The starting design is a 92-residue minibinder, modelled against a PqqD family protein from Acidobacteriota.

Target sequence: MYEVSTGVRSTRNEDGGIVLDIDHGQMFRLNPVGALILESLAKGSTETEIAKEISRQYSISEEMAAADVREFLGSLEQHKLVRAQQREKVS

Starting design: QSELEFVSIEELKSLGSVENVLYVYRAYIFGREELLEKAPFPYAISPEDAERLIEIARLFRAAPPEPVAGGARPEDAARSRRPFLYRYRLRQ

Structure prediction before any mutation:
Amino acid sequence: MYEVSTGVRSTRNEDGGIVLDIDHGQMFRLNPVGALILESLAKGSTETEIAKEISRQYSISEEMAAADVREFLGSLEQHKLVRAQQREKVS
Amino acid sequence: QSELEFVSIEELKSLGSVENVLYVYRAYIFGREELLEKAPFPYAISPEDAERLIEIARLFRAAPPEPVAGGARPEDAARSRRPFLYRYRLRQ
Repeated sequence: MYEVSTGVRSTRNEDGGIVLDIDHGQMFRLNPVGALILESLAKGSTETEIAKEISRQYSISEEMAAADVREFLGSLEQHKLVRAQQREKVS
Repeated sequence: QSELEFVSIEELKSLGSVENVLYVYRAYIFGREELLEKAPFPYAISPEDAERLIEIARLFRAAPPEPVAGGARPEDAARSRRPFLYRYRLRQ
């Protein structure tokens, strides 16, 4: 559904993450779960796969994790850090 | 509001590799400055640019980031199972 925007680069560790948006000249900080989501998305994980990983790591239901992931991706989109992936087109 | 407002987007872009920028910022923002003493930057950088990048990273560490609308404070978010995003303001 979402992919990381082209000009966005990030790094993370156990303490969280740092995001640089070169195209818009912005810098962000992420807490540990937020950094996990962004990095997993950049590696090509689906939202379902990310939710399962969060569910396992933080001992919450997959449903709760999925809701948190979906809401967070919406926030990232509002700040142009991710964008909706276009569906394949015949043309 | 913060001292980061004297840092321009053009200056950050001129400091070379994004990887060098992220490397320094992660070390400073998360309190791991000792890593910078032992390892070279991932990509070549002049002594002057390296010093400036480290100075800017220090300013990021000192400045409180602003939560994205409705966000929790960083200290509360560090232990949260919910994801949070914070923004740093830069000079235009």

The binder sits on the target in two main ways. Its second helix lies across the target's strands, from Arg9 to Arg29, with salt bridges from binder Glu19 to target Arg9 and from nearby binder Arg32 to target Asp15. Further along, binder residues 84 to 88 form backbone hydrogen bonds with target Met27, Arg29 and Asn31, while binder Pro83 and Leu85 reach toward the target's helices.

All structures and effects described here are computed predictions, not measurements. Each mutant is compared with the baseline, the best design up to that point.

## K13L

K13L, in the binder's first helix, is expected to enhance affinity greatly. Lys13 only grazes target Ile22, whereas leucine settles against it, and binder Ile9 gains contacts with target Gln26 and Met27. A nonpolar side chain probably suits the isoleucine better than a charged one does. K13L joins the baseline.

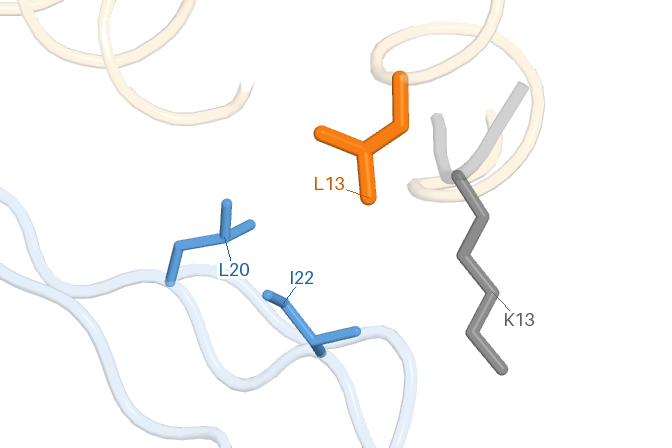
K13L near target Leu20 and Ile22, with the old side chain in gray, the new one in orange and target residues in blue. Each close-up shows one of several predicted models, with close polar atoms joined by dashes; some don't hold up in repeat predictions, and the text doesn't count them.

## F84L

With F84L, the modelled interaction gets weaker. This binder loop position keeps its backbone pairing with target Asn31 and newly reaches Val33 and Phe72, but gives up another hydrogen bond to Asn31. Binder Pro83 gains a bond to that asparagine, while binder Ala77 loses hold of it. The rearrangement around Asn31 may cost more than the new contacts return, and Phe84 stays.

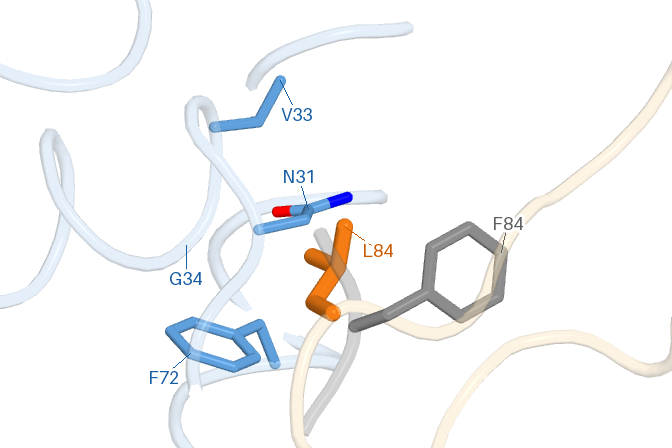
F84L with target Asn31, Val33, Gly34 and Phe72.

## Y86N

Y86N is expected to hurt. Tyr86, in the binder's strand, both pairs with the backbone of target Arg29 and rests against that residue. Asparagine keeps only the pairing. An aromatic ring offers arginine a broad surface that a small amide cannot, which likely explains the loss.

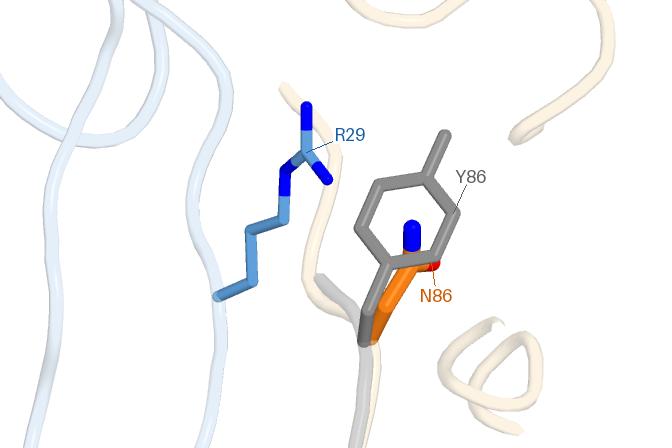
Y86N beside target Arg29.

## F30K

F30K gives a poorer predicted binder. From the second helix, Phe30 covers the target's stretch from Asp15 to Ile18 and touches Arg29. Lysine leaves all of these for target Asn13 and forms no salt bridge with Asp15. The site appears to favor a flat ring, which can lie close against Gly16 and Gly17.

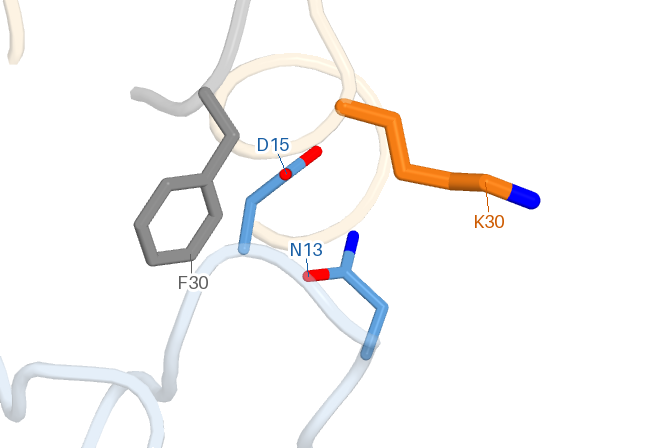
F30K with target Asn13 and Asp15, the old binder laid onto the new pose.

## L22S

The predicted effect of L22S is negative. Leu22, also in the second helix, spans target Arg9, Ser10 and Thr11, but serine reaches only Thr11. Binder Ile9 and Val18 lose target Leu20 too. Serine is probably too small and polar to fill this space, so leucine remains.

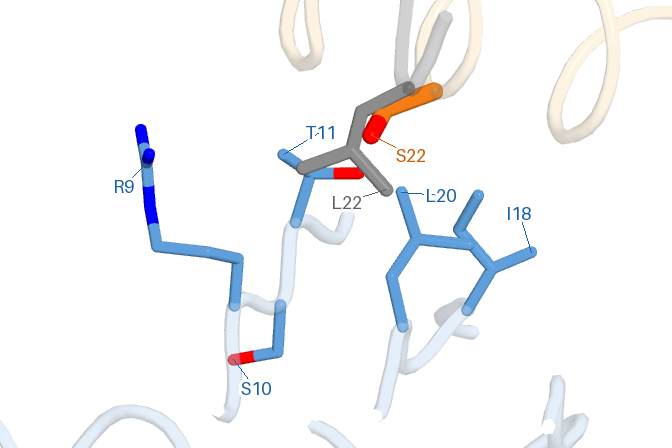
L22S among target Arg9, Ser10, Thr11, Ile18 and Leu20.

## P83H

P83H is expected to reduce affinity. Pro83, in the loop before the binder's strand, nestles against target Val33, Ile37 and Phe72. Histidine keeps Phe72 but trades the two aliphatic residues for Glu71. This hydrophobic patch seems to suit the compact, nonpolar proline better.

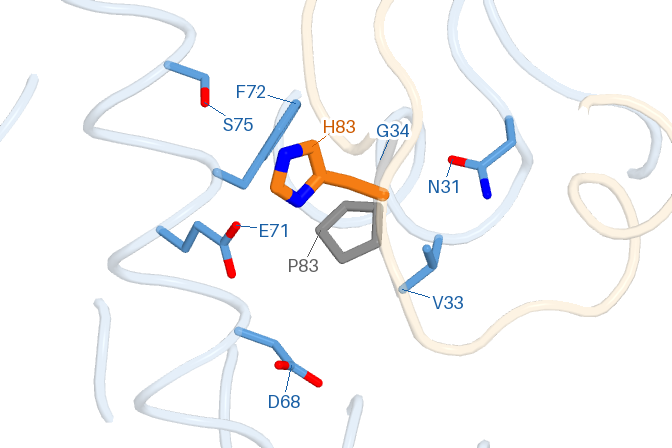
P83H with nearby target residues, including Val33, Glu71 and Phe72.

## R26Q

R26Q makes a better predicted binder. Arg26, in the second helix, hydrogen-bonds to target Thr11 and lies along Thr11, Arg12 and Asn13. Glutamine stays against Thr11 and Asn13, adds Ile18, and hydrogen-bonds to Asn13 and the backbone of Gly16. Its shorter, neutral side chain can both donate and accept hydrogen bonds, which may suit this polar loop. The baseline becomes K13L/R26Q.

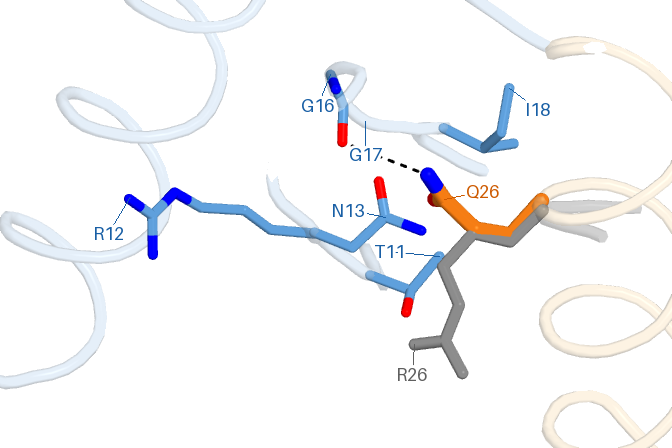
R26Q with target Thr11, Arg12, Asn13, Gly16, Gly17 and Ile18.

## D76E

D76E leaves predicted affinity about the same. Neither aspartate nor glutamate holds a lasting contact with the target from this spot in the binder's fifth helix, and the charge is unchanged. The baseline keeps Asp76.

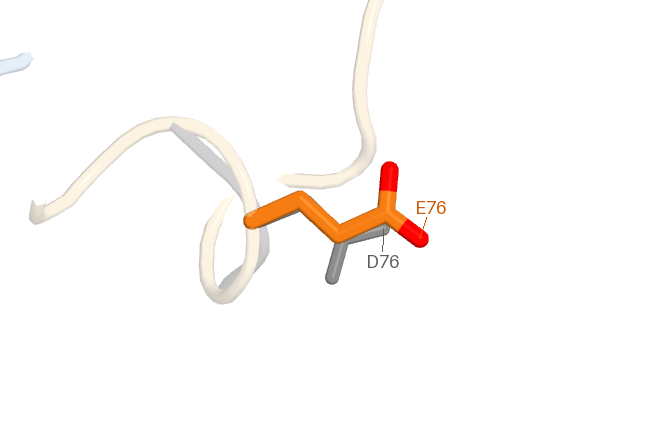
D76E, with no target residue near enough to draw.

## A78V

For A78V, the predicted effect is neutral. Alanine and valine alike only brush target Pro32 from the fifth helix, so the added bulk finds little to do. Elsewhere, binder Gln26 gains a hydrogen bond to the backbone of target Ile18, while binder Leu22 loses contact with it. The mutation is not kept.

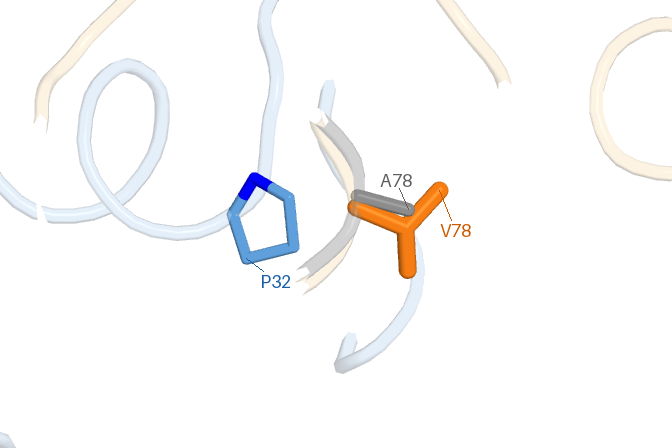
A78V near target Pro32.

## R87F

The modelled interaction weakens with R87F. At this position in the binder's strand, both arginine and phenylalanine lie against target Phe28. The contacts don't explain the drop, but an aromatic neighbor is evidently no guarantee that a second ring will help. Arg87 stays.

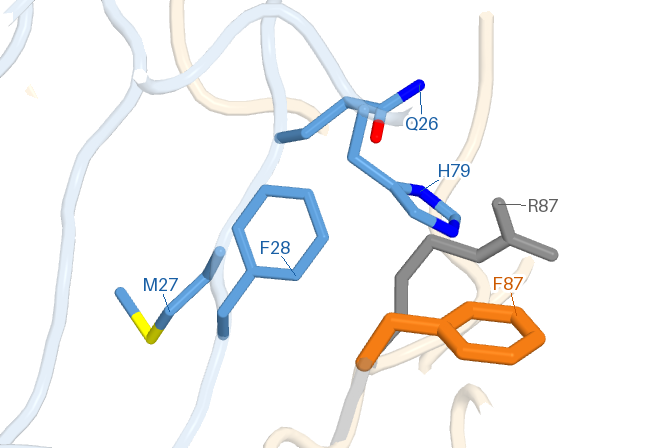
R87F with target Gln26, Met27, Phe28 and His79.

## S80A

S80A is expected to make little difference. With or without its hydroxyl, this binder loop residue only skims target Asn31, Val33 and Tyr58. The hydroxyl appears to contribute little, and the baseline is unchanged.

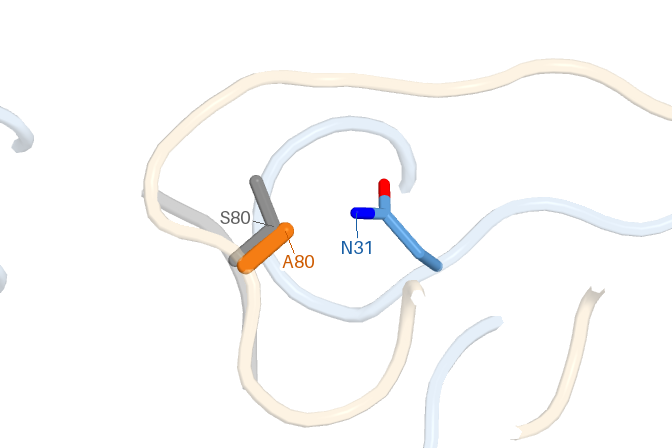
S80A near target Asn31.

## Y25V

Y25V is expected to help. Tyr25, in the second helix, leans on target Met27, while valine meets Ile18 instead. Binder Pro74 gains target Arg29, although binder Leu22 loses Arg9 and Ser10, and binder Gln26 lies less closely against Asn13. The smaller side chain may let the helix seat more comfortably, but these mixed changes leave the cause uncertain. The baseline is now K13L/Y25V/R26Q.

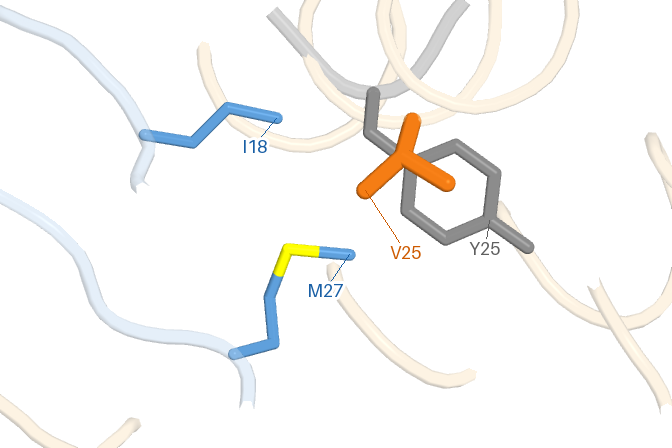
Y25V with target Ile18 and Met27.

## L13M

With L13M, the modelled interaction holds about level. Methionine keeps leucine's contact with target Ile22 and adds Leu20. Binder Leu22 also gains target Leu20, but binder Val18 loses it and binder Ile9 loses Met27. Either nonpolar side chain seems to serve in this part of the first helix, and Leu13 is retained.

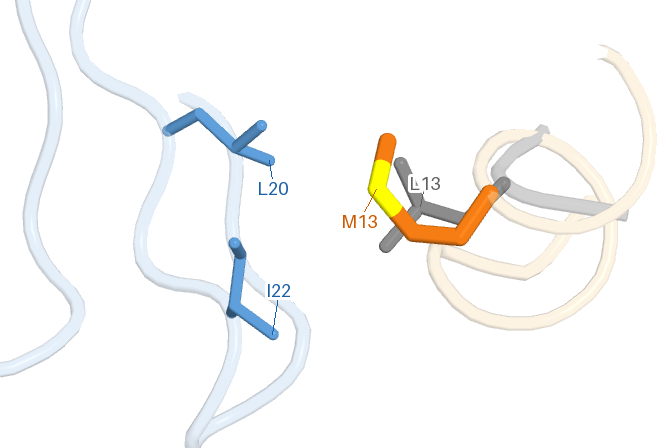
L13M beside target Leu20 and Ile22.

## R81L

R81L has no clear effect on predicted affinity. From its binder loop, Arg81 touches target Tyr58 and Ile60 and forms a salt bridge with Asp68. Leucine keeps only Tyr58, while binder Pro83 picks up a contact with Asp68. The salt bridge seems dispensable, perhaps because water competes for both charges. Arg81 stays in the baseline.

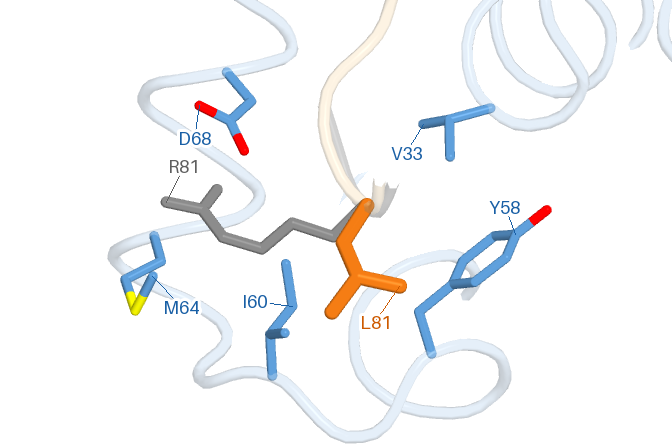
R81L with target Val33, Tyr58, Ile60, Met64 and Asp68.

## L90E

L90E yields a far poorer predicted binder. Leu90, in the binder's terminal loop, rests against target Gln26, whereas glutamate merely grazes Gly25. Binder Val18 also loses target Leu20, and binder Gln26 draws back from Ile18, though some contacts form elsewhere along that helix. Placing a charge where a nonpolar side chain sat may be costly, but the contacts only partly account for so large a drop.

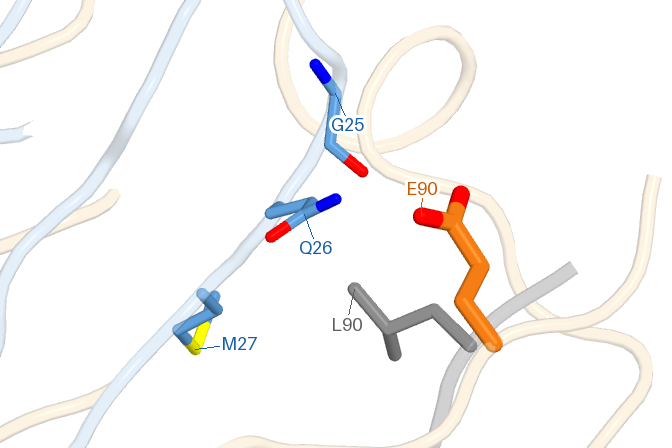
L90E near target Gly25, Gln26 and Met27.

## P83E

P83E is expected to lower affinity. Glutamate makes a backbone hydrogen bond to target Asn31 but abandons proline's contacts with Val33, Ile37 and Phe72, and binder Leu85 loses Phe72 as well. As with histidine, a polar replacement leaves the hydrophobic patch less well covered. Proline's rigidity may also help shape this loop.

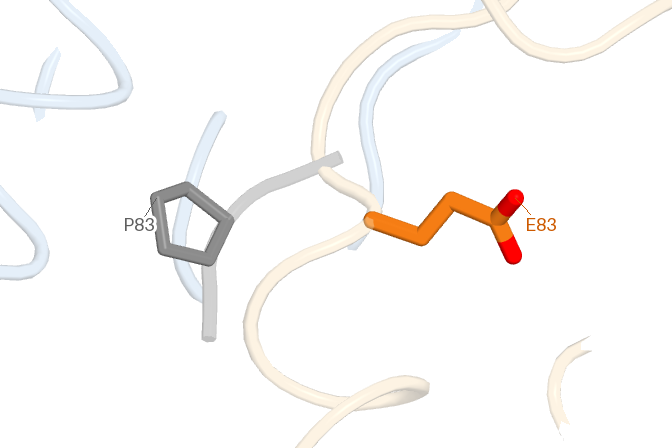
P83E, with the old binder laid onto the new pose and no target residue near enough to draw.

## L85N

The predicted effect of L85N is strongly negative. From the binder's strand, Leu85 fills a pocket lined by target Phe28, Leu30, Phe72, Leu76 and Leu81. Asparagine retains only Leu30 and Phe72, and binder Pro74 and Tyr86 both lose side-by-side contact with target Arg29. An amide is similar to leucine in size, but it is probably expensive to bury among such greasy neighbors.

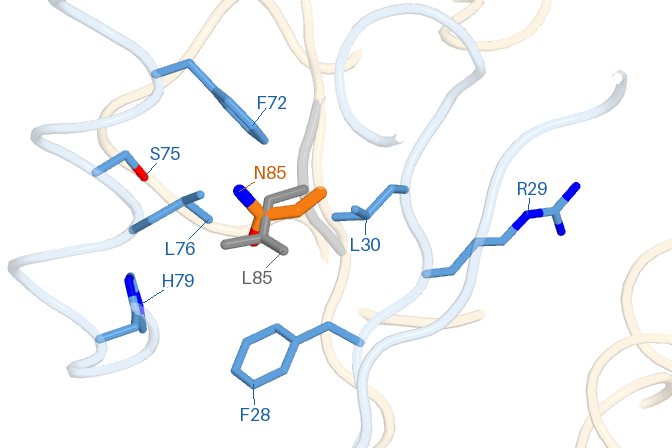
L85N with surrounding target residues, including Phe28, Leu30, Phe72 and Leu76.

The best design overall is K13L/Y25V/R26Q, a far better predicted binder than the starting design, with a confidently modelled interface.

Final design: QSELEFVSIEELLSLGSVENVLYVVQAYIFGREELLEKAPFPYAISPEDAERLIEIARLFRAAPPEPVAGGARPEDAARSRRPFLYRYRLRQ

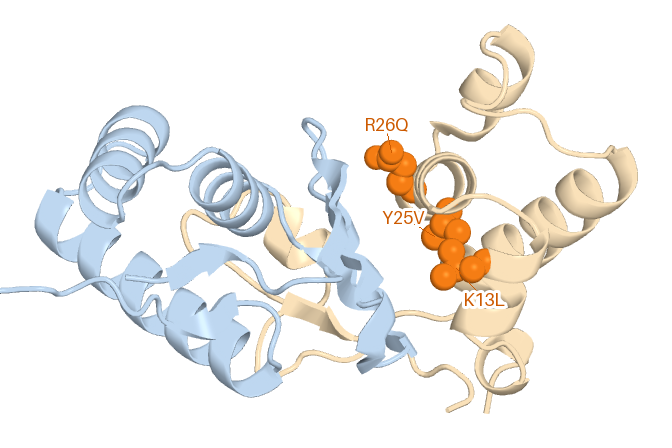
The final complex, with the target in pale blue, the binder in pale orange and the side chains that differ from the start as orange spheres.

As for what this target wants, the predictions favor a backbone-paired strand anchored by hydrophobic side chains. Binder Leu85 fills the pocket around target Phe28, Leu30 and Phe72, and Pro83 covers the adjoining Val33 and Ile37. Around them, the models prefer Phe84 at target Asn31, Tyr86 at Arg29, Arg87 at Phe28 and Leu90 at Gln26.

On the helical side of the binder, they favor leucine or methionine at position 13 against target Ile22, leucine at 22 near Thr11, a compact valine at 25 against Ile18, and a ring at 30 over the glycine-containing loop. The polar opportunity is position 26, where glutamine hydrogen-bonds to target Thr11 and Asn13 in the final model.

The predictions argue against the polar or charged replacements tried at binder positions 22, 30, 83 and 86, and most strongly against those at 85 and 90. The changes tried at 76, 78, 80 and 81 are expected to matter little, even where a salt bridge is lost.